Editing a minibinder against a methionine-rich surface

Methionine side chains are greasy and flexible, so a surface built from them offers plenty to bury but little fixed shape to match. The site considered here, on a Bacteroidota protein of the polyketide cyclase / dehydrase and lipid transport family, combines a methionine-rich helical stretch with phenylalanine-bearing loops and a few polar groups. The binder is a 66-residue miniprotein with three helices. Nothing here has been assayed, and all structures and effects on binding are a model's predictions.

Target sequence: MEVKKEIIVNKSITEVWEVLGNQYGEAYKWARGLYHSEAHGLPKISGAICSNRTCDTSFGKLQEEVRVFKANEQLSYEVVKGFPSFIETGVNNWYLNEIGANRTKVTMHFVGKTEGFMGVIMGPMMKMNLKKGLGQALSDFKFYVENDKPSPEKLKDNKKNSKKLKAVA

Starting binder sequence: KSEEELREEEERRMREYLKSPEDRAFVRAMADLFLENKDDDEDDELAQLIKEIAMLLKRLIREAEQ

Here is the predicted structure of the unmutated complex.
Amino acid sequence: MEVKKEIIVNKSITEVWEVLGNQYGEAYKWARGLYHSEAHGLPKISGAICSNRTCDTSFGKLQEEVRVFKANEQLSYEVVKGFPSFIETGVNNWYLNEIGANRTKVTMHFVGKTEGFMGVIMGPMMKMNLKKGLGQALSDFKFYVENDKPSPEKLKDNKKNSKKLKAVA
Amino acid sequence: KSEEELREEEERRMREYLKSPEDRAFVRAMADLFLENKDDDEDDELAQLIKEIAMLLKRLIREAEQ
């Protein structure tokens, strides 16, 4: 299962990387559906800020390991914990391409592998959820990088889910 | 095999996967997420089919947790 989305961010590639890579653990500040995130562990890849990140998401708690950390170029991480038995692998890739001095193309490419009967049944639903989710994530990322504050949609999502977070506590 | 017999076999296999509490929680979350965001896709035939699958899975989850 693969989903790829892209967006143009009207900031320099180094400004975009500051949020994407250097603030990797702070993604909960801009991404709707992500209620908390936190960087952990000593870096295993040169230049990385951490070895892994935990995420409290709308579909559960995930642990992700950093696989690629190339400043101003690529961030990739793999989900190593939190997937059900019918999802074998899941890797999220971010690519940055300079279009101009203050214009950066940001690409998200999720690659996942499902297995078994349940993987076949859940596949279309997961792919449609993912298509929408990547588009929303890129839109929220663009807004945050360009405006240094969360998007209106992120703020609305936070309010909508505030009771849900309290109930989990 | 009839269409009903195939559907019954599929539901039986789904129930086997849904015995795991962790798998149930994930499946429920995916189904809920899909159903929550349906407003702009109501006329899409594929989206309608996936909606039916999501509702079926939620029913099977309720049965497993009763």

Each variant is compared with the parent, the best design so far, which at first is the starting binder. All edits are in the binder.

The first variant combines p.Glu10Phe and p.Phe34Met. Glu10, in helix 1, lies against target Phe117. Phe34, in helix 2, covers target Met125 and Met128, and its backbone hydrogen-bonds to Asn129. The pair is predicted to destabilize the complex greatly. The model finds no reliable placement for this binder, so there are no new contacts to read. Losing the ring over the methionines is a plausible cause, but the edits cannot be separated.

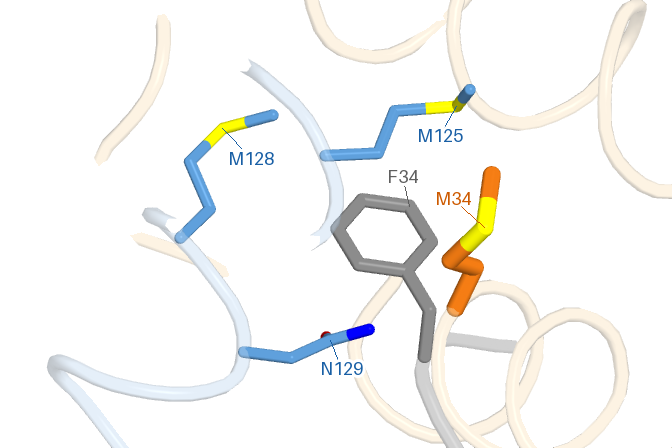
The p.Phe34Met edit, with the old side chain in gray, the new one in orange, and target Met125, Met128 and Asn129 in blue. Only one of the repeated predictions is pictured each time, with dashes for its possible hydrogen bonds; a bond that most other predictions lack is treated as absent in the text.

In p.Met30Ile, the helix 2 methionine being replaced sits among target Phe59, Met122 and Met126, with a backbone hydrogen bond to Asn129. Predicted stability is about the same, and the parent stays. Isoleucine keeps these contacts and adds target Met125, while binder Phe26 loses target Phe86 and Met126. A branched aliphatic side chain seems an adequate substitute.

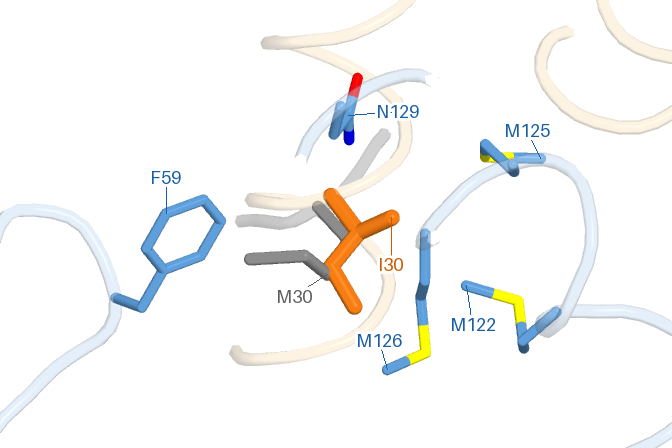
The p.Met30Ile edit among target Phe59, Met122, Met125, Met126 and Asn129.

Next, p.Phe26Tyr comes with p.Ala47Trp. Phe26, in helix 2, touches target Phe59, Pro84, Phe86, Ile87 and Met126, whereas Ala47, in helix 3, has no lasting contact. The variant is predicted to leave stability essentially unchanged and is not kept. Tyr26 holds the loop contacts but loses target Met126, and Trp47 reaches target Met128. Both edits may be tolerated, or their effects may cancel.

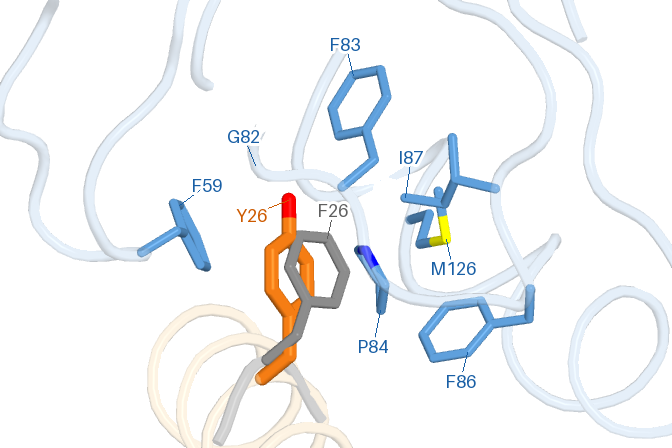
The p.Phe26Tyr edit with target Phe59, Pro84, Phe86, Ile87 and Met126.

Two helix 2 alanines change in p.Ala29Tyr and p.Ala31Met. Ala29 rests on target Phe59, and Ala31 only grazes target Met125. The prediction is a strongly destabilized complex. Tyr29 meets target Ser58 and Phe59, and Met31 settles on target Met125, which loses its contact with binder Ala54. The added bulk may disturb how the helices sit, though neither edit can be singled out.

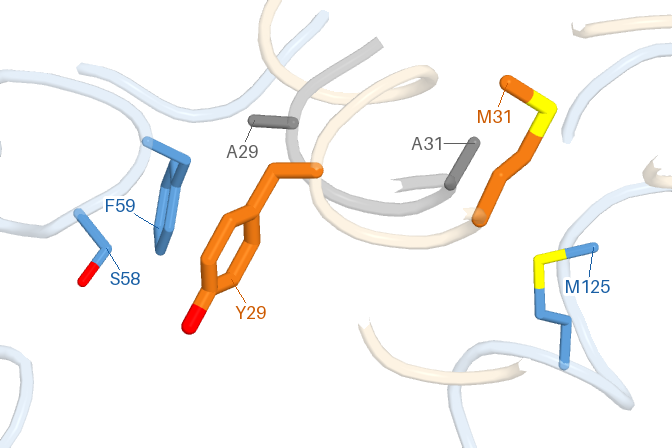
The p.Ala29Tyr and p.Ala31Met edits beside target Ser58, Phe59 and Met125.

In helix 3, p.Ile50Met is paired with p.Ala54Ile. Ile50 lies over target Pro124 and Met125, and Ala54 also touches Met125. Together they are predicted to destabilize the complex. Both new side chains keep the same partners, and binder Leu18 and Leu57 now reach target Met118. More contact is not necessarily a better fit, and crowding around target Met125 is one possible explanation.

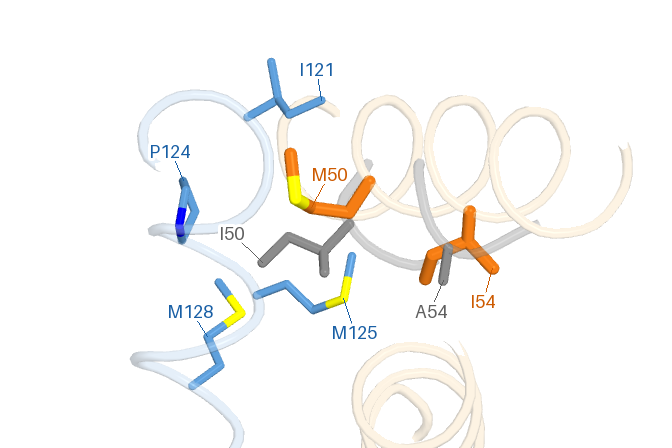
The p.Ile50Met and p.Ala54Ile edits with target Ile121, Pro124, Met125 and Met128.

The edit p.Asn37Leu falls in the loop after helix 2, where Asn37 leans on target Lys132. No appreciable change in stability is predicted, so the parent stands. Leucine touches the same lysine, while binder Asp23 loses its hydrogen bonding to target Ser85. A greasier partner for the lysine appears to offer no net benefit from this position.

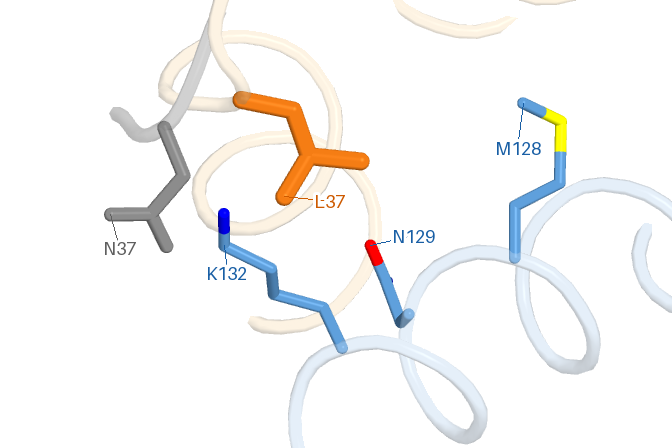
The p.Asn37Leu edit near target Met128, Asn129 and Lys132.

With p.Leu57Lys, the residue replaced is a helix 3 leucine in only faint contact with target Met118, Met122 and Met125. The edit is predicted to destabilize the complex severely. Lysine finds no consistent partner, binder Asp23 loses its hydrogen bonding to target Ser85, and binder Phe26 leaves target Met126. Leu57 probably supports a nonpolar region between the binder's core and the interface, where a charge would be costly to bury.

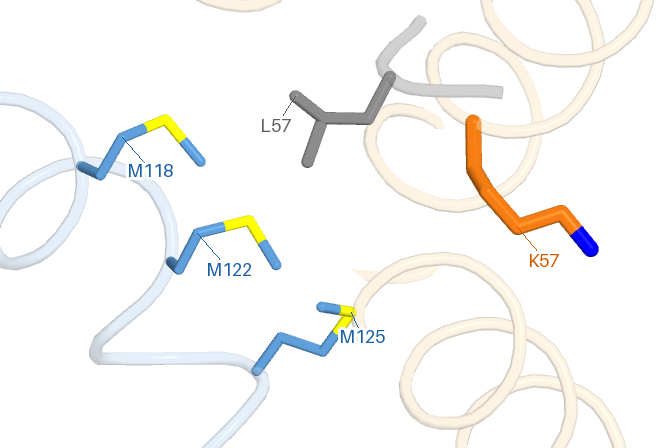
The p.Leu57Lys edit facing target Met118, Met122 and Met125.

Another variant joins p.Leu18Ser to p.Ile50Arg. Leu18, in helix 1, makes no persistent target contact, and Ile50 covers target Pro124 and Met125. A large destabilization is predicted, and no trustworthy bound arrangement emerges. Arginine may be a poor match for that nonpolar patch, and serine may weaken the binder's own packing. Either or both could be responsible.

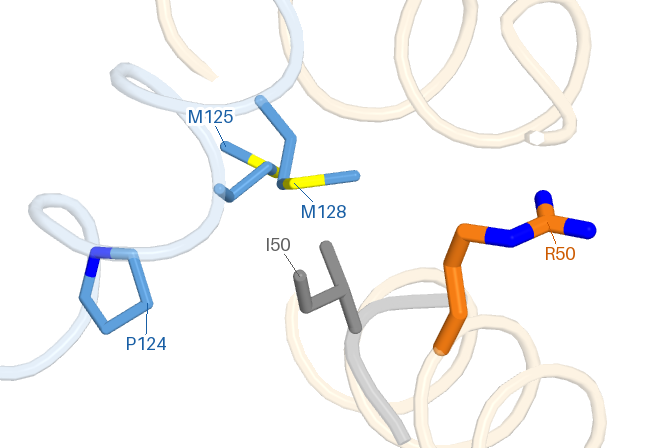
The p.Ile50Arg edit with target Pro124, Met125 and Met128.

On its own, p.Ala54Leu changes the helix 3 alanine that touches target Met125. The complex is predicted to be greatly destabilized. Leucine still meets Met125 and binder Leu57 gains target Met118, but in helix 2, Phe26 loses target Met126 and Met30 loses target Met122. A larger side chain here may wedge the binder out of position, which would also fit the earlier variant containing Ile54.

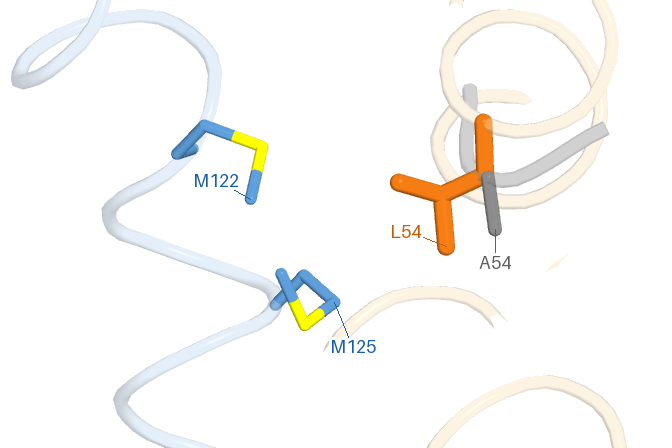
The p.Ala54Leu edit beside target Met122 and Met125.

The edit p.Met30Tyr returns to the methionine lying among target Phe59, Met122 and Met126. It is predicted to destabilize the complex sharply. Tyrosine retains those partners and the backbone hydrogen bond, and also presses against target Asn129, while binder Phe26 loses target Met126. The contacts alone do not explain so large an effect. Since isoleucine is tolerated, the rigid ring or its hydroxyl is the likely misfit.

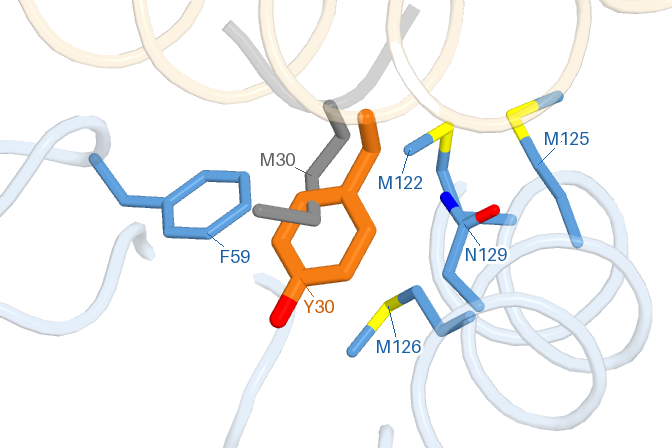
The p.Met30Tyr edit among target Phe59, Met122, Met125, Met126 and Asn129.

Next come p.Glu10Ala and p.Leu33His. Glu10 touches target Phe117, and Leu33, in helix 2, just brushes target Asn129. The predicted effect is roughly neutral, and neither edit is carried forward. Ala10 still meets target Phe117, suggesting that this contact does not need the carboxylate. His33 reaches target Phe59 and Asn129 with no evident net gain.

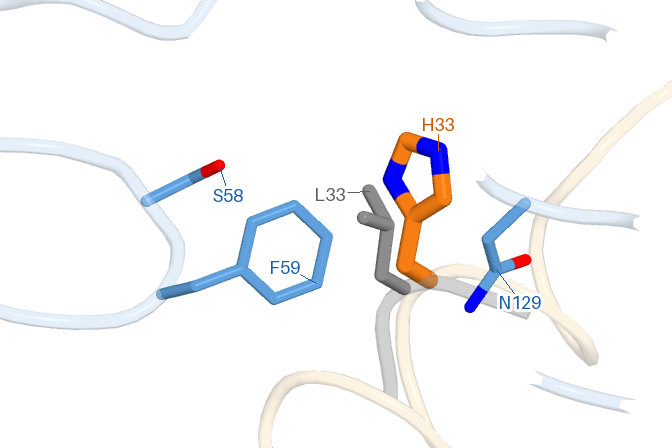
The p.Leu33His edit with target Ser58, Phe59 and Asn129.

The edits p.Asp40His and p.Leu46Glu alter a loop residue and a helix 3 residue, neither in regular contact with the target. This variant is predicted to stabilize the complex and becomes the parent, with both edits carried forward. Glu46 lies against target Met128 and His40 skims it, although binder Asp23 loses target Pro84 and Ser85. Glutamate may offer its methylene groups to the methionine while keeping its charge in water, but the gain cannot be assigned to either edit.

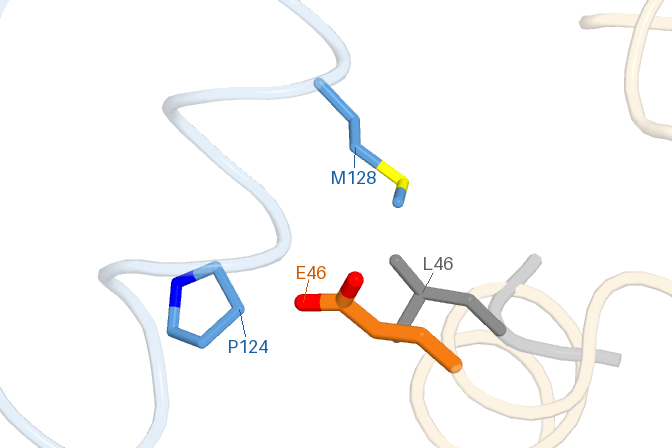
The p.Leu46Glu edit near target Pro124 and Met128.

On this parent, p.Met14Trp replaces a helix 1 methionine that touches target Phe117 and Ile121. The model predicts a heavily destabilized complex. Tryptophan keeps both partners and adds target Met118, and binder Leu33 and Phe34 come against target Asn129. These gains do not account for the result. Perhaps the rigid indole fits poorly where methionine can adapt.

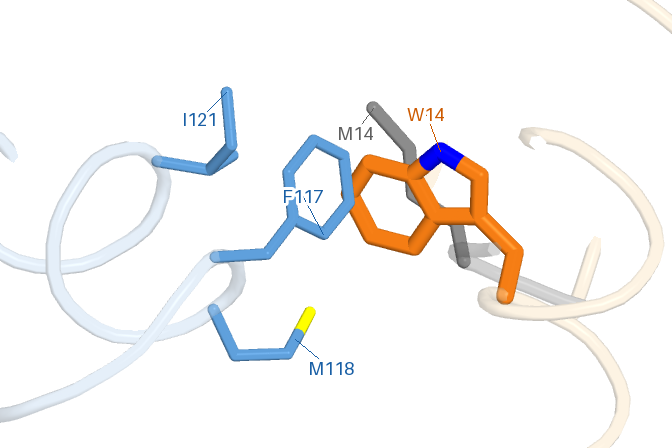
The p.Met14Trp edit with target Phe117, Met118 and Ile121.

The edit p.Ala31Ile revisits the helix 2 alanine at the edge of target Met125. Predicted stability hardly moves, and the parent is retained. Isoleucine contacts Met125 while binder Ala54 gives it up, the same exchange seen with Met31. That exchange alone therefore seems harmless, which casts some suspicion on Tyr29 in the earlier pair, although both the side chain and the parent differ.

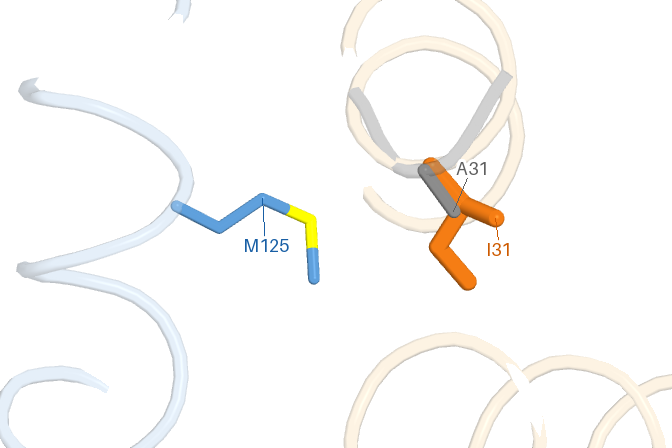
The p.Ala31Ile edit beside target Met125.

In p.Glu10Met, the helix 1 glutamate on target Phe117 is changed alone. The complex is predicted to be about as stable as before, and the edit is not kept. Methionine spans target Phe117 and Ile121, while the salt bridge from binder Glu36 to target Lys160 disappears. Position 10 looks permissive, which hints that p.Phe34Met was the costly edit in the first variant, though a clash from Phe10 remains possible.

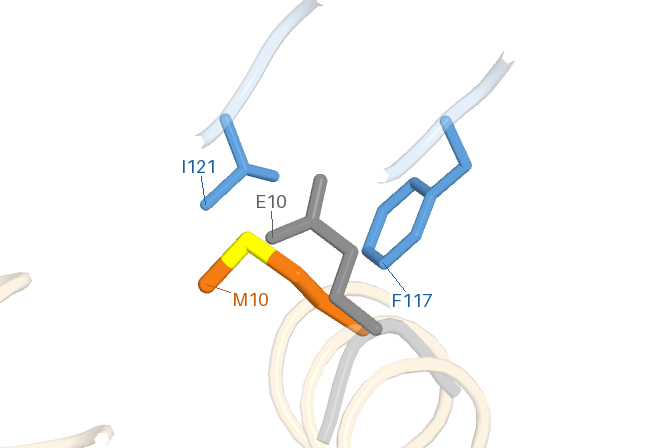
The p.Glu10Met edit with target Phe117 and Ile121.

The edit p.Leu33Phe replaces the helix 2 leucine that lightly touches target Asn129. It is predicted to stabilize the complex and is carried into a new parent. The ring lies against target Phe59, Asn129 and Lys132. Binder Met30 gains target Phe86 and Met125, and binder Leu57 gains target Met122, although binder Phe34 and Asn37 lose hydrogen bonds. Phenylalanine probably fills the space between the target's loop and helix better than leucine or the smaller, more polar histidine.

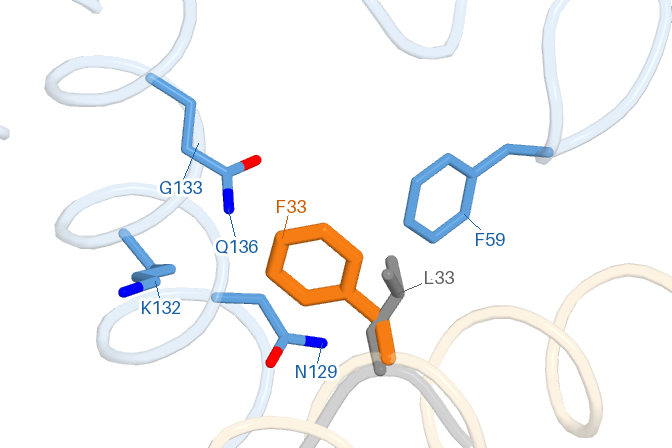
The p.Leu33Phe edit among target Phe59, Asn129, Lys132, Gly133 and Gln136.

Then p.Phe26Gln is combined with p.Glu46Leu. Phe26 now touches target Phe59, Phe83, Pro84, Phe86 and Ile87, and Glu46 touches target Met128. Little difference in stability is predicted, and the parent stays. Gln26 keeps target Pro84 and hydrogen-bonds to the backbone of target Gly82, while the restored Leu46 has no dependable contact. The new hydrogen bond may offset the lost packing. The result also leaves open whether Glu46 drove the earlier gain.

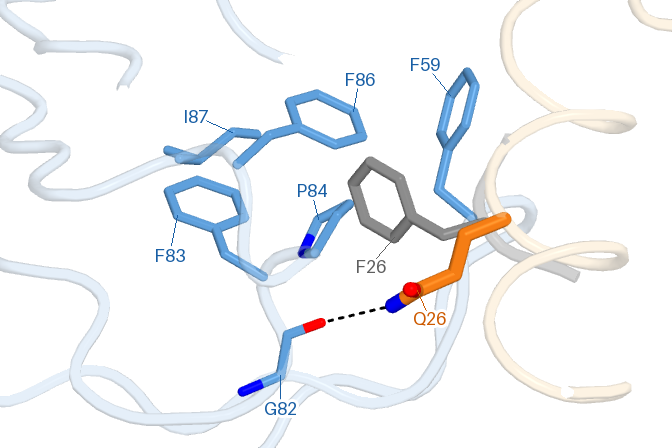
The p.Phe26Gln edit with target Phe59, Gly82, Phe83, Pro84, Phe86 and Ile87.

The best design overall carries p.Leu33Phe, p.Asp40His and p.Leu46Glu. It is predicted to form a more stable complex than the starting binder, and its interface is modelled with confidence.

Final binder sequence: KSEEELREEEERRMREYLKSPEDRAFVRAMADFFLENKDHDEDDEEAQLIKEIAMLLKRLIREAEQ

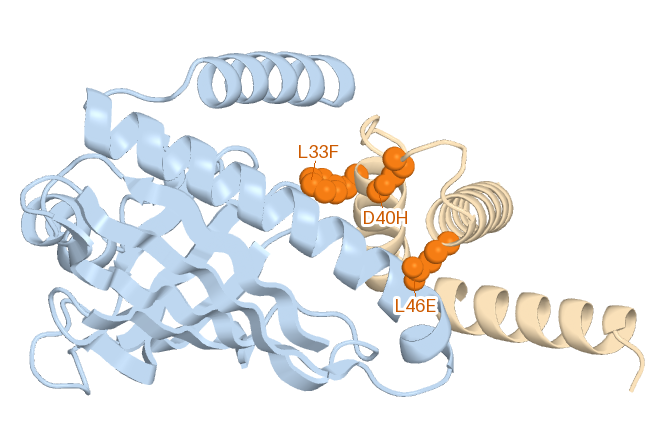
The whole final complex, with the target in pale blue, the binder in pale orange and side chains that differ from the start as orange spheres.

The predictions favor a binder whose helix 2 lays well-fitted nonpolar side chains between the target's loops and its methionines. Position 30 suits methionine or isoleucine, and position 33 suits phenylalanine, the only gain isolated by a single edit. Binder Phe34 and Ile50 cover target Met125 and Met128 and seem worth keeping, though the evidence comes from paired edits. In helix 1, Met14 suits target Phe117 and Ile121. Position 54 favors a small side chain, and position 57 favors leucine over lysine despite its modest contact.

Elsewhere the predictions allow more freedom. Binder position 10 accepts glutamate, alanine or methionine, and in paired edits position 26 accepts either an aromatic ring or a hydrogen-bonding glutamine. His40 and Glu46 are favored as a pair near target Met128. The changes to avoid are tyrosine at 30, tryptophan at 14, bulk at 54 and possibly 29, and positive charge at 57 and probably 50. On this surface, added contacts often come with no predicted benefit, and fit appears to matter more than size.